# Side-chain swaps in a nanobody against a plasmid stabilization protein

The target was a plasmid stabilization protein from Bacteroidota.

Target sequence: MNFETSRQFDKMIFKIKDQSVKIRLKKIILRIAEAKNLNEIPNLTPIVGHPNYYRIKFGDYRVGISLEEDTIWFLYFGKRDESTYKKFP

Starting nanobody, numbered sequentially along the chain: EVQLVESGGGLVQPGGSLRLSCAASGRSISNYIMGWFRQAPGQEREFVALIFWNGALTDYSDSAKGRFTISRDNAKNTVYLQMNSLKPEDTGVYFCAALRLGLGGEWYWGQGTQVTVSS

Predicted starting complex, target first:
């Protein structure tokens, strides 16, 4: 399974200032990298109305991903209120 | 498959500095989390530092914080570990490691470079 990130995802993670948020995000990314399938990823939910798009929740934050063929795209990181405003999905 | 070759190890006095390099080949490291681990004789391999694909996120062991800096240059396909204020406890074989991102990622390891801190 291949991995890709969008420019927006990379920009969003560069802006993180809160150390506790960084720690939790690092753990989630490592968990995804080591998982054999999506079922092993905790708090992963599909996004209603958007096939192949998923959200991973932790506290007030969300990681947005899509699964296309054999590639996971990391598309979004931010607070839940920001995802609708920043056009994710 | 990514292949990793470490260099820059050696003998250094306490308080000294070394810079380790990890040259990657076979694949671009732009899709990898890169790291450094170390192993002293008779001990298990222990985590030293990680750096994520774009450098935005890094992690350090308690013993490395404040003294070691991990960095990467994706254009040169290379990862570095700057080690300052070295102590005898830092002695060991230092391994570069790569974790390919995506489902079913596996760790890949270099062969290691020896660091010896002794007066």
């Amino acid at each position: 399974m291949n991995f890709e990130t969008s420019r927006q995802f990379d920009k969003m993670i560069f802006k993180i200032k809160d150390q506790s948020v960084k720690i939790r995000l690092k753990k989630i990314i490592l968990r995804i990298a080591e998982a054999k399938n999506l079922n092993e990823i905790p708090n992963l939910t599909p996004i209603v109305g958007h096939p192949n798009y998923y959200r991973i929740k932790f506290g007030d934050y969300r990681v947005g991903i899509s699964l296309e063929e054999d590639t996971i795209w990391f598309l979004y990181f931010g607070k839940r209120d920001e995802s609708t405003y920043k056009k994710f999905p | 498959e990514v292949q990793l070759v470490e260099s820059g190890g050696g003998l250094v006095q306490p308080g000294g500095s070394l810079r380790l390099s990890c040259a990657a080949s076979g694949r671009s490291i732009s899709n990898y989390i890169m790291g450094w681990f170390r192993q002293a004789p008779g001990q298990e391999r222990e985590f030293v530092a990680l750096i994520f694909w774009n450098g935005a996120l890094t992690d350090y062991s308690d013993s490395a914080k404040g003294r070691f800096t991990i960095s990467r240059d994706n254009a040169k396909n290379t990862v570095y570990l700057q080690m300052n204020s070295l102590k005898p406890e830092d002695t060991g074989v230092y391994f570069c490691a790569a974790l390919r991102l995506g489902l079913g990622g596996e760790w890949y390891w270099g062969q290691g470079t020896q660091v010896t801190v002794s007066s």

Every structure and effect described here was computed, and none was confirmed by experiment.

## The CDR2 aromatic patch and neighboring loops

The first swap, F52L, was predicted to be strongly deleterious. Binder Phe52 had rested against target Lys26, Ile29 and Leu30, whereas leucine only grazed Ile13 and Ile29. The broad ring probably covered this helical surface better than a smaller, branched side chain could.

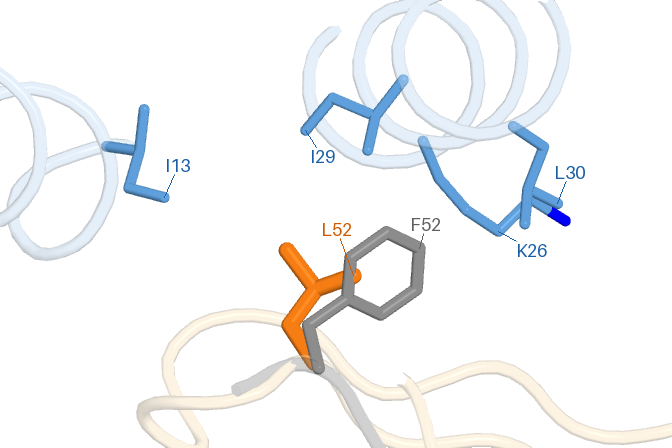
F52L is shown near target Ile13, Lys26, Ile29 and Leu30, with the old side chain gray, the new one orange and the target residues blue. These views use one predicted model apiece and draw its polar contacts as dashes; only those that persist from model to model count as bonds in the text.

Combining L99G, L101Y and G104I was expected to reduce affinity sharply. In the incumbent, still the starting design, Leu99 touched target Ala33, Leu101 touched Phe3, and Gly104 formed a backbone hydrogen bond with Ala35. The mutant could not be placed reliably, so no single swap could be blamed.

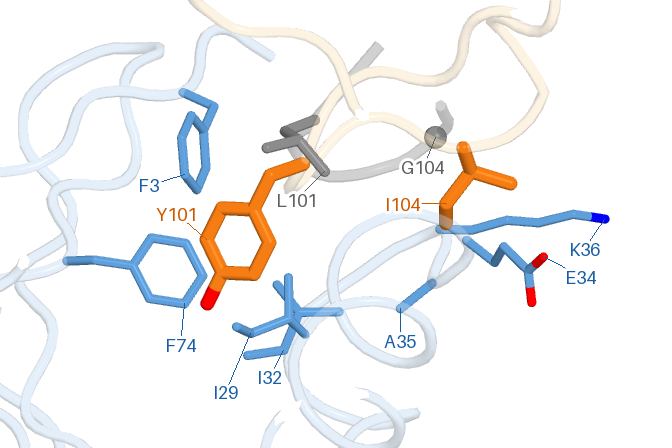
L101Y and G104I are overlaid on the earlier pose near target Phe3, Ile29 and Ala35.

N31V, in CDR1, was predicted to be neutral. Asparagine had only brushed target Phe3 and Glu4, and valine brushed Phe3, suggesting a peripheral position. The starting design remained the incumbent.

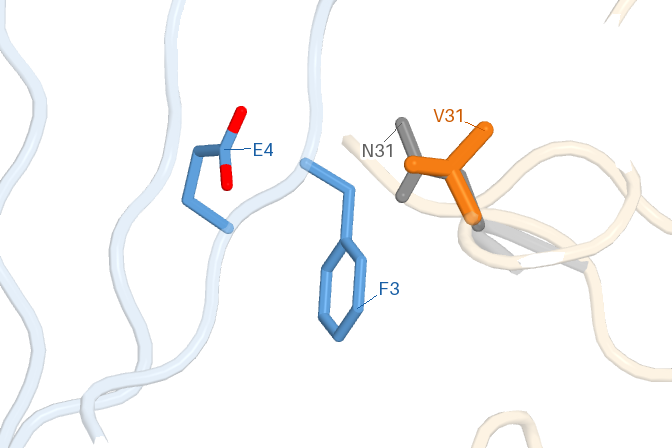
N31V is shown beside target Phe3 and Glu4.

## CDR3 and the surface around target Phe3 and Ala33

L101M was predicted to be beneficial, and this mutant became the incumbent. Leucine had lain against target Phe3, while methionine also reached Ile29, Ala33 and Phe74. Its flexible, unbranched chain apparently fitted further into this hydrophobic patch, outweighing a lost contact between binder Leu103 and target Ile72.

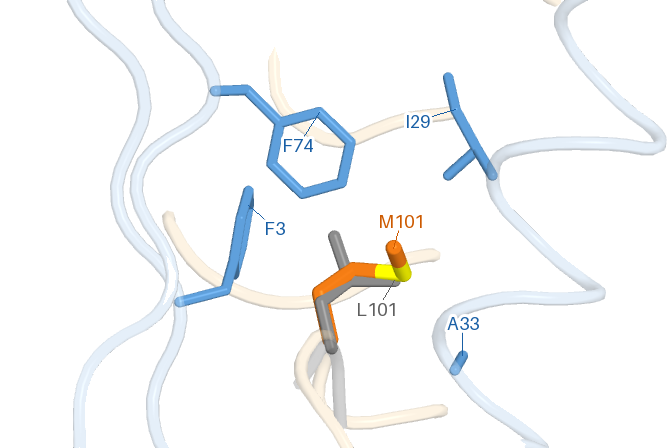
L101M is shown among target Phe3, Ile29, Ala33 and Phe74.

For A56S, L103G and G105S together, the prediction was strongly deleterious. Binder Ala56 had touched target Ile13 and Phe14, Leu103 had covered a patch including Met1, Ile32 and Leu38, and Gly105 had hydrogen-bonded to the Ala33 backbone. Losing nonpolar surface was a plausible cause, but the mutant's placement was too uncertain to tell.

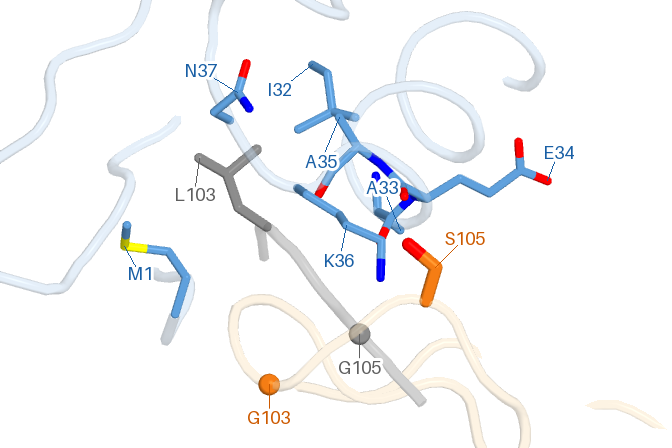
L103G and G105S are overlaid on the earlier pose near target Met1, Ile32 and Ala33.

A large reduction in affinity was expected from Y32F, L99I and G102L. Binder position 32 made no lasting contact in either form, and Ile99 preserved the contact with target Ala33. Leu102 gained contacts with target Met1 and Asn2, including a backbone hydrogen bond to Met1, but binder Gly105 lost its bond to Ala33. The added contacts may have come at the cost of the loop's shape.

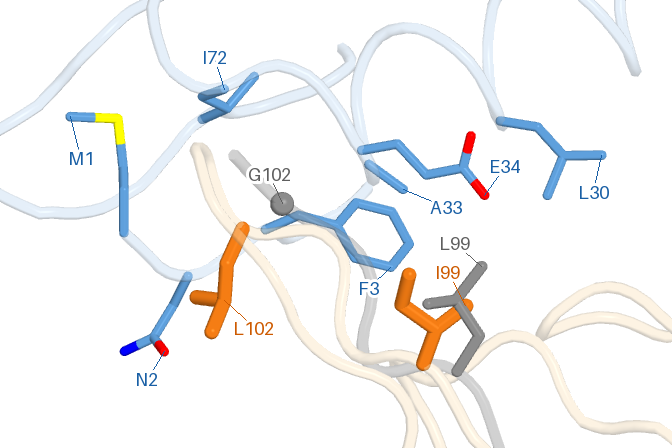
G102L and L99I are shown with target Met1, Asn2 and Ala33.

G105E alone was also predicted to be strongly deleterious. Glutamate merely skimmed target Met1 and Ala33, and the backbone hydrogen bond to Ala33 disappeared. Glycine permits close approaches and unusual backbone angles, either of which this bond may have required.

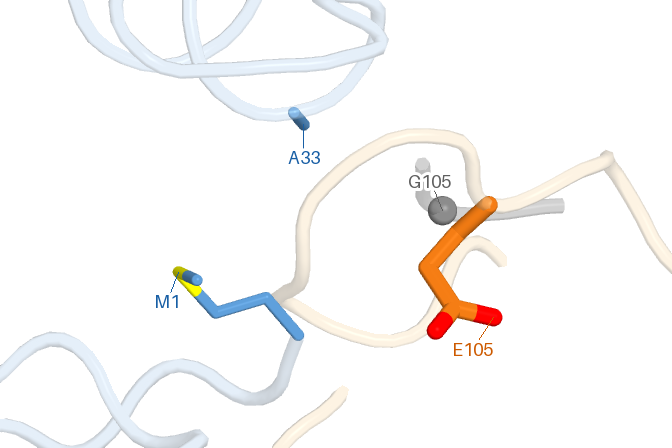
G105E is shown beside target Met1 and Ala33.

R100N left predicted affinity about unchanged and was not kept. The arginine's hydrogen bond to target Asn2 gave way to glancing contacts with Met1, Phe3 and Ala33, so that bond seemed to contribute little.

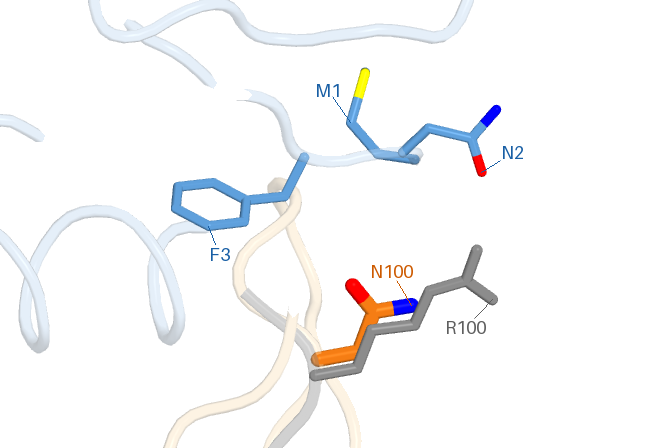
R100N is shown near target Met1, Asn2 and Phe3.

The prediction for G104P was neutral, and glycine stayed. Proline, which has no amide hydrogen, gave up the backbone bond to target Ala35 and leaned on Lys36 instead. New nonpolar contacts, such as binder Met101 with target Ile32, may have offset the loss.

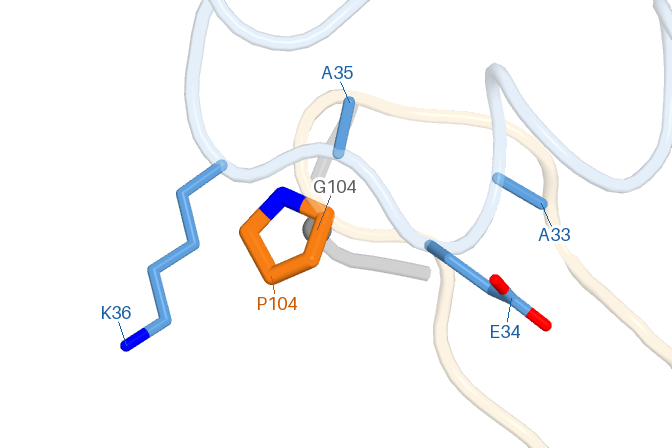
G104P is shown alongside target Ala33, Glu34, Ala35 and Lys36.

G102R was likewise predicted to be neutral and was set aside. Like glycine, arginine made only faint contact around target Met1, Asn2 and Phe3. Binder Met101 gained a backbone hydrogen bond to Phe3 while Arg100 lost its bond to Asn2, possibly an even exchange.

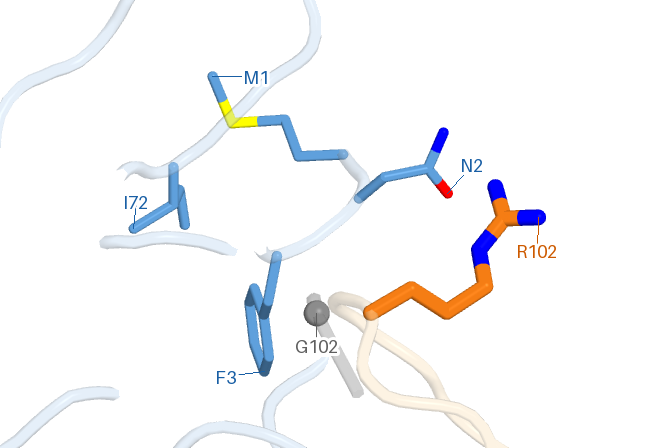
G102R is shown with target Met1, Asn2, Phe3 and Ile72.

Together, N31S, M101I and L103G were expected to reduce affinity greatly. Binder position 31 lost touch with target Phe3, and Ile101 met Phe3 and Glu4 but no longer reached Ile29, Ala33 or Phe74. Gly103 surrendered the leucine's hydrophobic contacts, and the nanobody shifted on the target, as might follow from loosening two CDR3 anchors at once.

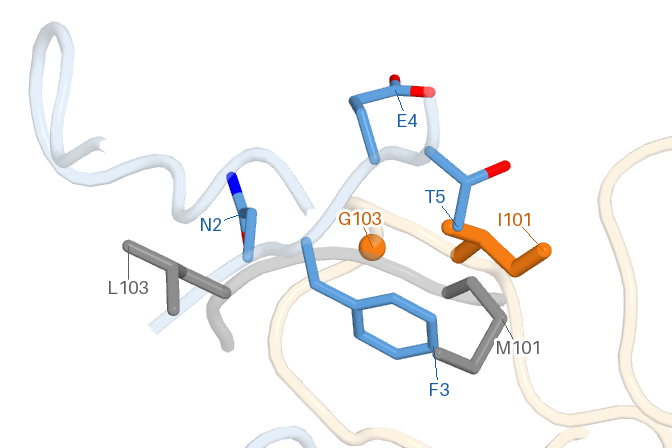
L103G and M101I are shown near target Asn2, Phe3 and Glu4, with the old binder overlaid on the new pose.

## CDR2 beside target Ile13 and Lys22, and the CDR3 tip

A56Y was expected to enhance affinity, and it joined Met101 in the incumbent. Tyrosine kept the alanine's contacts with target Ile13 and Phe14, extended to Lys22, and hydrogen-bonded to both Lys22 and the Ile16 backbone. A ring tipped with a hydroxyl appeared to suit this mixed nonpolar and polar surface, even though binder Trp53 lost some contacts, including its hydrogen bond to target Asp10.

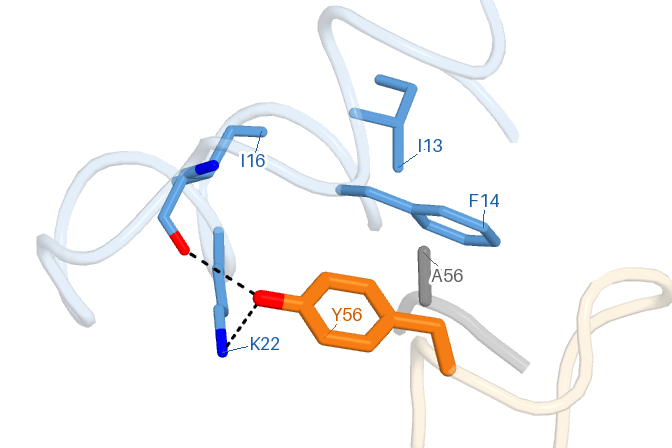
A56Y is shown among target Ile13, Phe14, Ile16 and Lys22.

The mutant carrying Y56A, M101I and L103G was predicted to be strongly deleterious. Alanine forfeited the tyrosine's hydrogen bonds, Ile101 again reached only target Phe3 and Glu4, and Gly103 scarcely met Asn2. Both loops lost contacts, and their shares of the effect could not be separated.

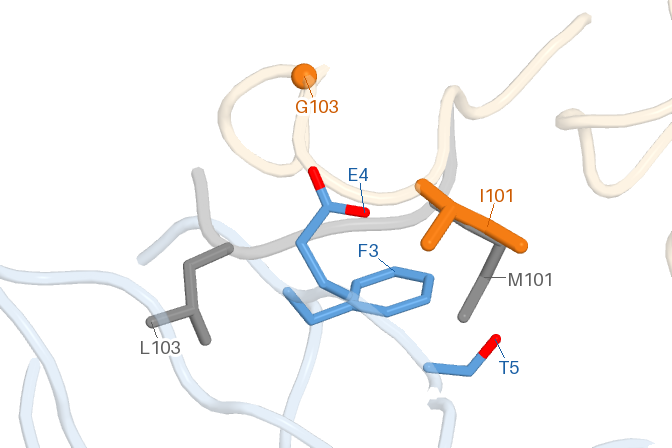
L103G and M101I are shown near target Phe3, Glu4 and Thr5, with the old binder overlaid on the new pose.

G104P, repeated on the Tyr56 incumbent, was now expected to reduce affinity sharply. Proline again lay against target Lys36, but here the glycine had made backbone hydrogen bonds to both Ala33 and Ala35. Binder Ile33 and Leu99 also lost contact with target Leu30 and Glu34, respectively. The same swap had been neutral earlier, so its cost apparently depended on how the rest of the binder sat.

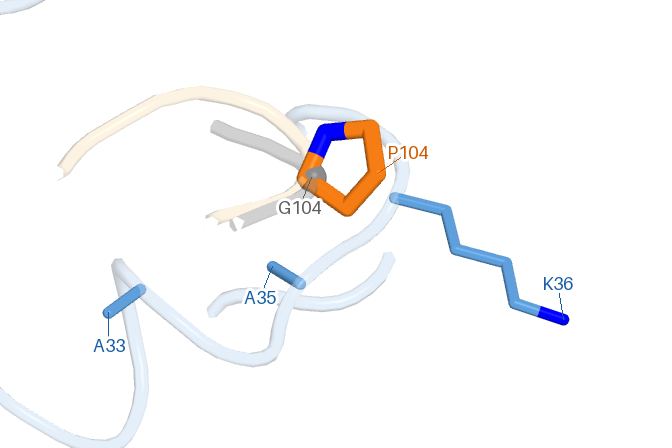
G104P is shown beside target Ala33, Ala35 and Lys36.

On its own, L103G was predicted to be strongly deleterious. Leucine had nestled among target Met1, Ile32, Leu38, Leu67 and Ile72, whereas glycine only grazed Asn2. This pointed to Leu103 as a hydrophobic anchor and suggested that its removal had contributed to the earlier losses in mutants containing L103G.

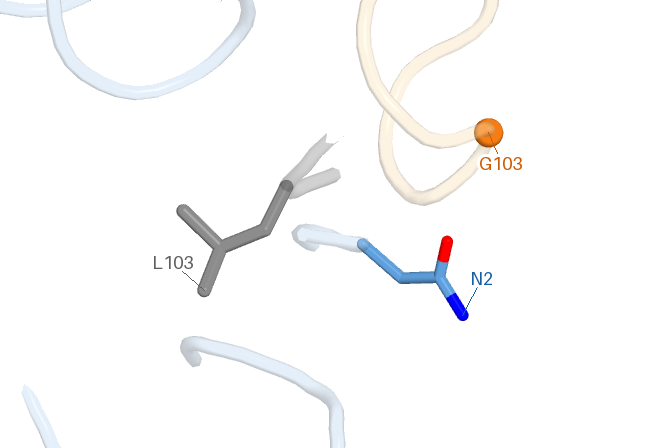
L103G is shown near target Asn2, with the old binder overlaid on the new pose.

## The target helix from Lys26 to Glu34 and its surroundings

A steep fall in affinity was predicted for D59L, G102A and G105T. Binder Asp59 had formed a salt bridge with target Lys26, which leucine cannot do, while Gly102 had lain lightly near Met1 and Gly105 had bonded to Ala33. No dependable arrangement emerged for the mutant, leaving both lost charge and a crowded loop as possible causes.

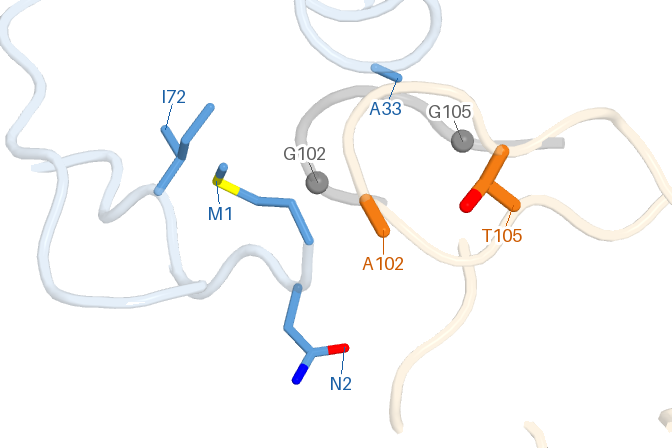
G102A and G105T are shown with target Met1, Asn2, Ala33 and Ile72.

T58Y, L99I and R100H were jointly predicted to be beneficial, and all three entered the incumbent. Tyr58 kept a backbone hydrogen bond to target Lys26, Ile99 kept the contacts with Ala33 and Glu34, and His100 lost the arginine's bond to the Met1 backbone. Elsewhere, binder Gly102 gained a backbone bond to Met1 and Trp107 met target Leu30, although Gly104 lost its bond to Ala35. The benefit may have been indirect and could not be assigned to one swap.

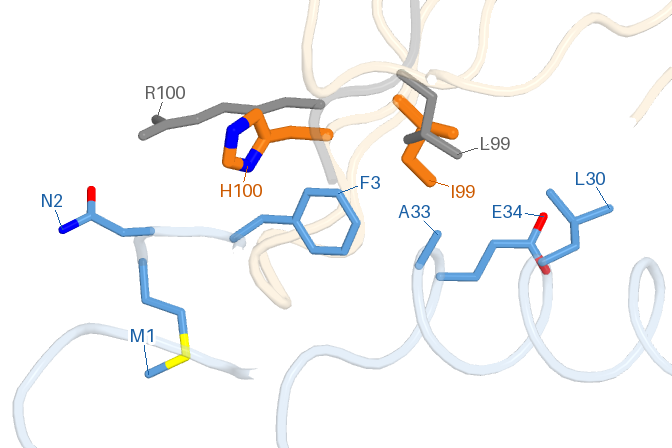
L99I and R100H are shown near target Met1, Phe3, Ala33 and Glu34.

L103D was expected to reduce affinity greatly. Leucine had contacted target Met1, Ile32, Ala35 and Ile72, but aspartate hardly reached Met1, and binder Gly105 lost its bond to Ala33. A carboxylate is costly to bury, and like glycine it probably could not supply the nonpolar bulk this patch favored.

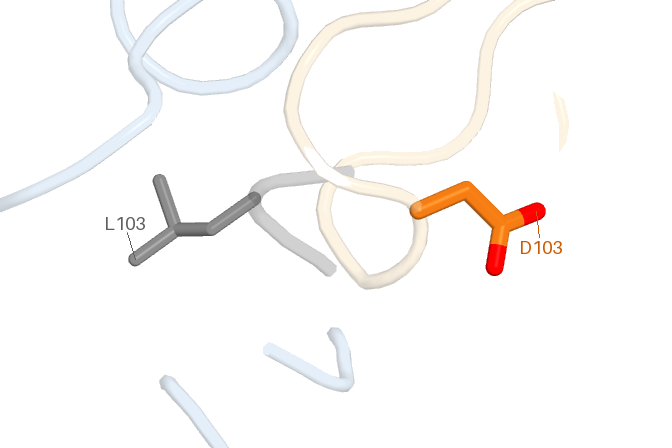
L103D is shown with the old binder overlaid on the new pose and no target residue close enough to be drawn.

## The whole interface

The best design carried A56Y, T58Y, L99I, R100H and L101M. It was expected to have much higher affinity than the starting nanobody, and its interface was modelled with confidence.

Final sequence: EVQLVESGGGLVQPGGSLRLSCAASGRSISNYIMGWFRQAPGQEREFVALIFWNGYLYDYSDSAKGRFTISRDNAKNTVYLQMNSLKPEDTGVYFCAAIHMGLGGEWYWGQGTQVTVSS

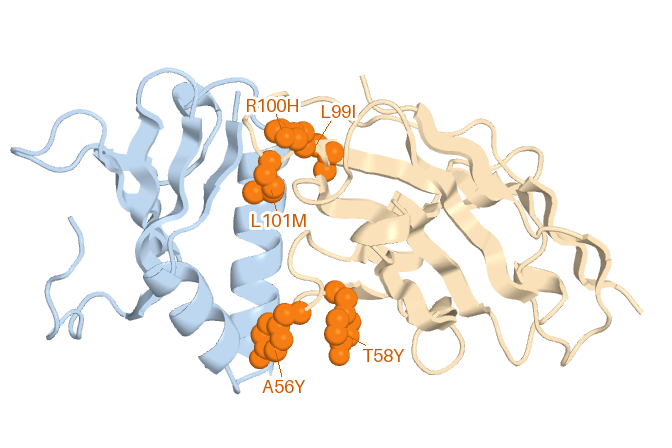
The final complex is shown with the target pale blue, the binder pale orange and the changed side chains as orange spheres.

The predictions favored a binder that covered the target's hydrophobic surface with both CDR2 and CDR3. In CDR2, this meant an aromatic ring at position 52 against target Lys26 and Ile29, and a tyrosine at 56 combining nonpolar contact with hydrogen bonds. Binder Trp53 and the Asp59 salt bridge persisted, though neither was tested alone. In CDR3, it meant a flexible methionine at 101 reaching target Phe3 and Phe74, a leucine at 103 beside Ile32 and Ile72, and glycines at 104 and 105 near the end of the helix.

Binder positions 31, 100 and 102 tolerated the single swaps tried. The predictions disfavored replacing the ring at 52 with leucine, removing or charging the side chain at 103, placing proline at 104 once Tyr56 was present, and breaking the backbone bond between binder Gly105 and target Ala33.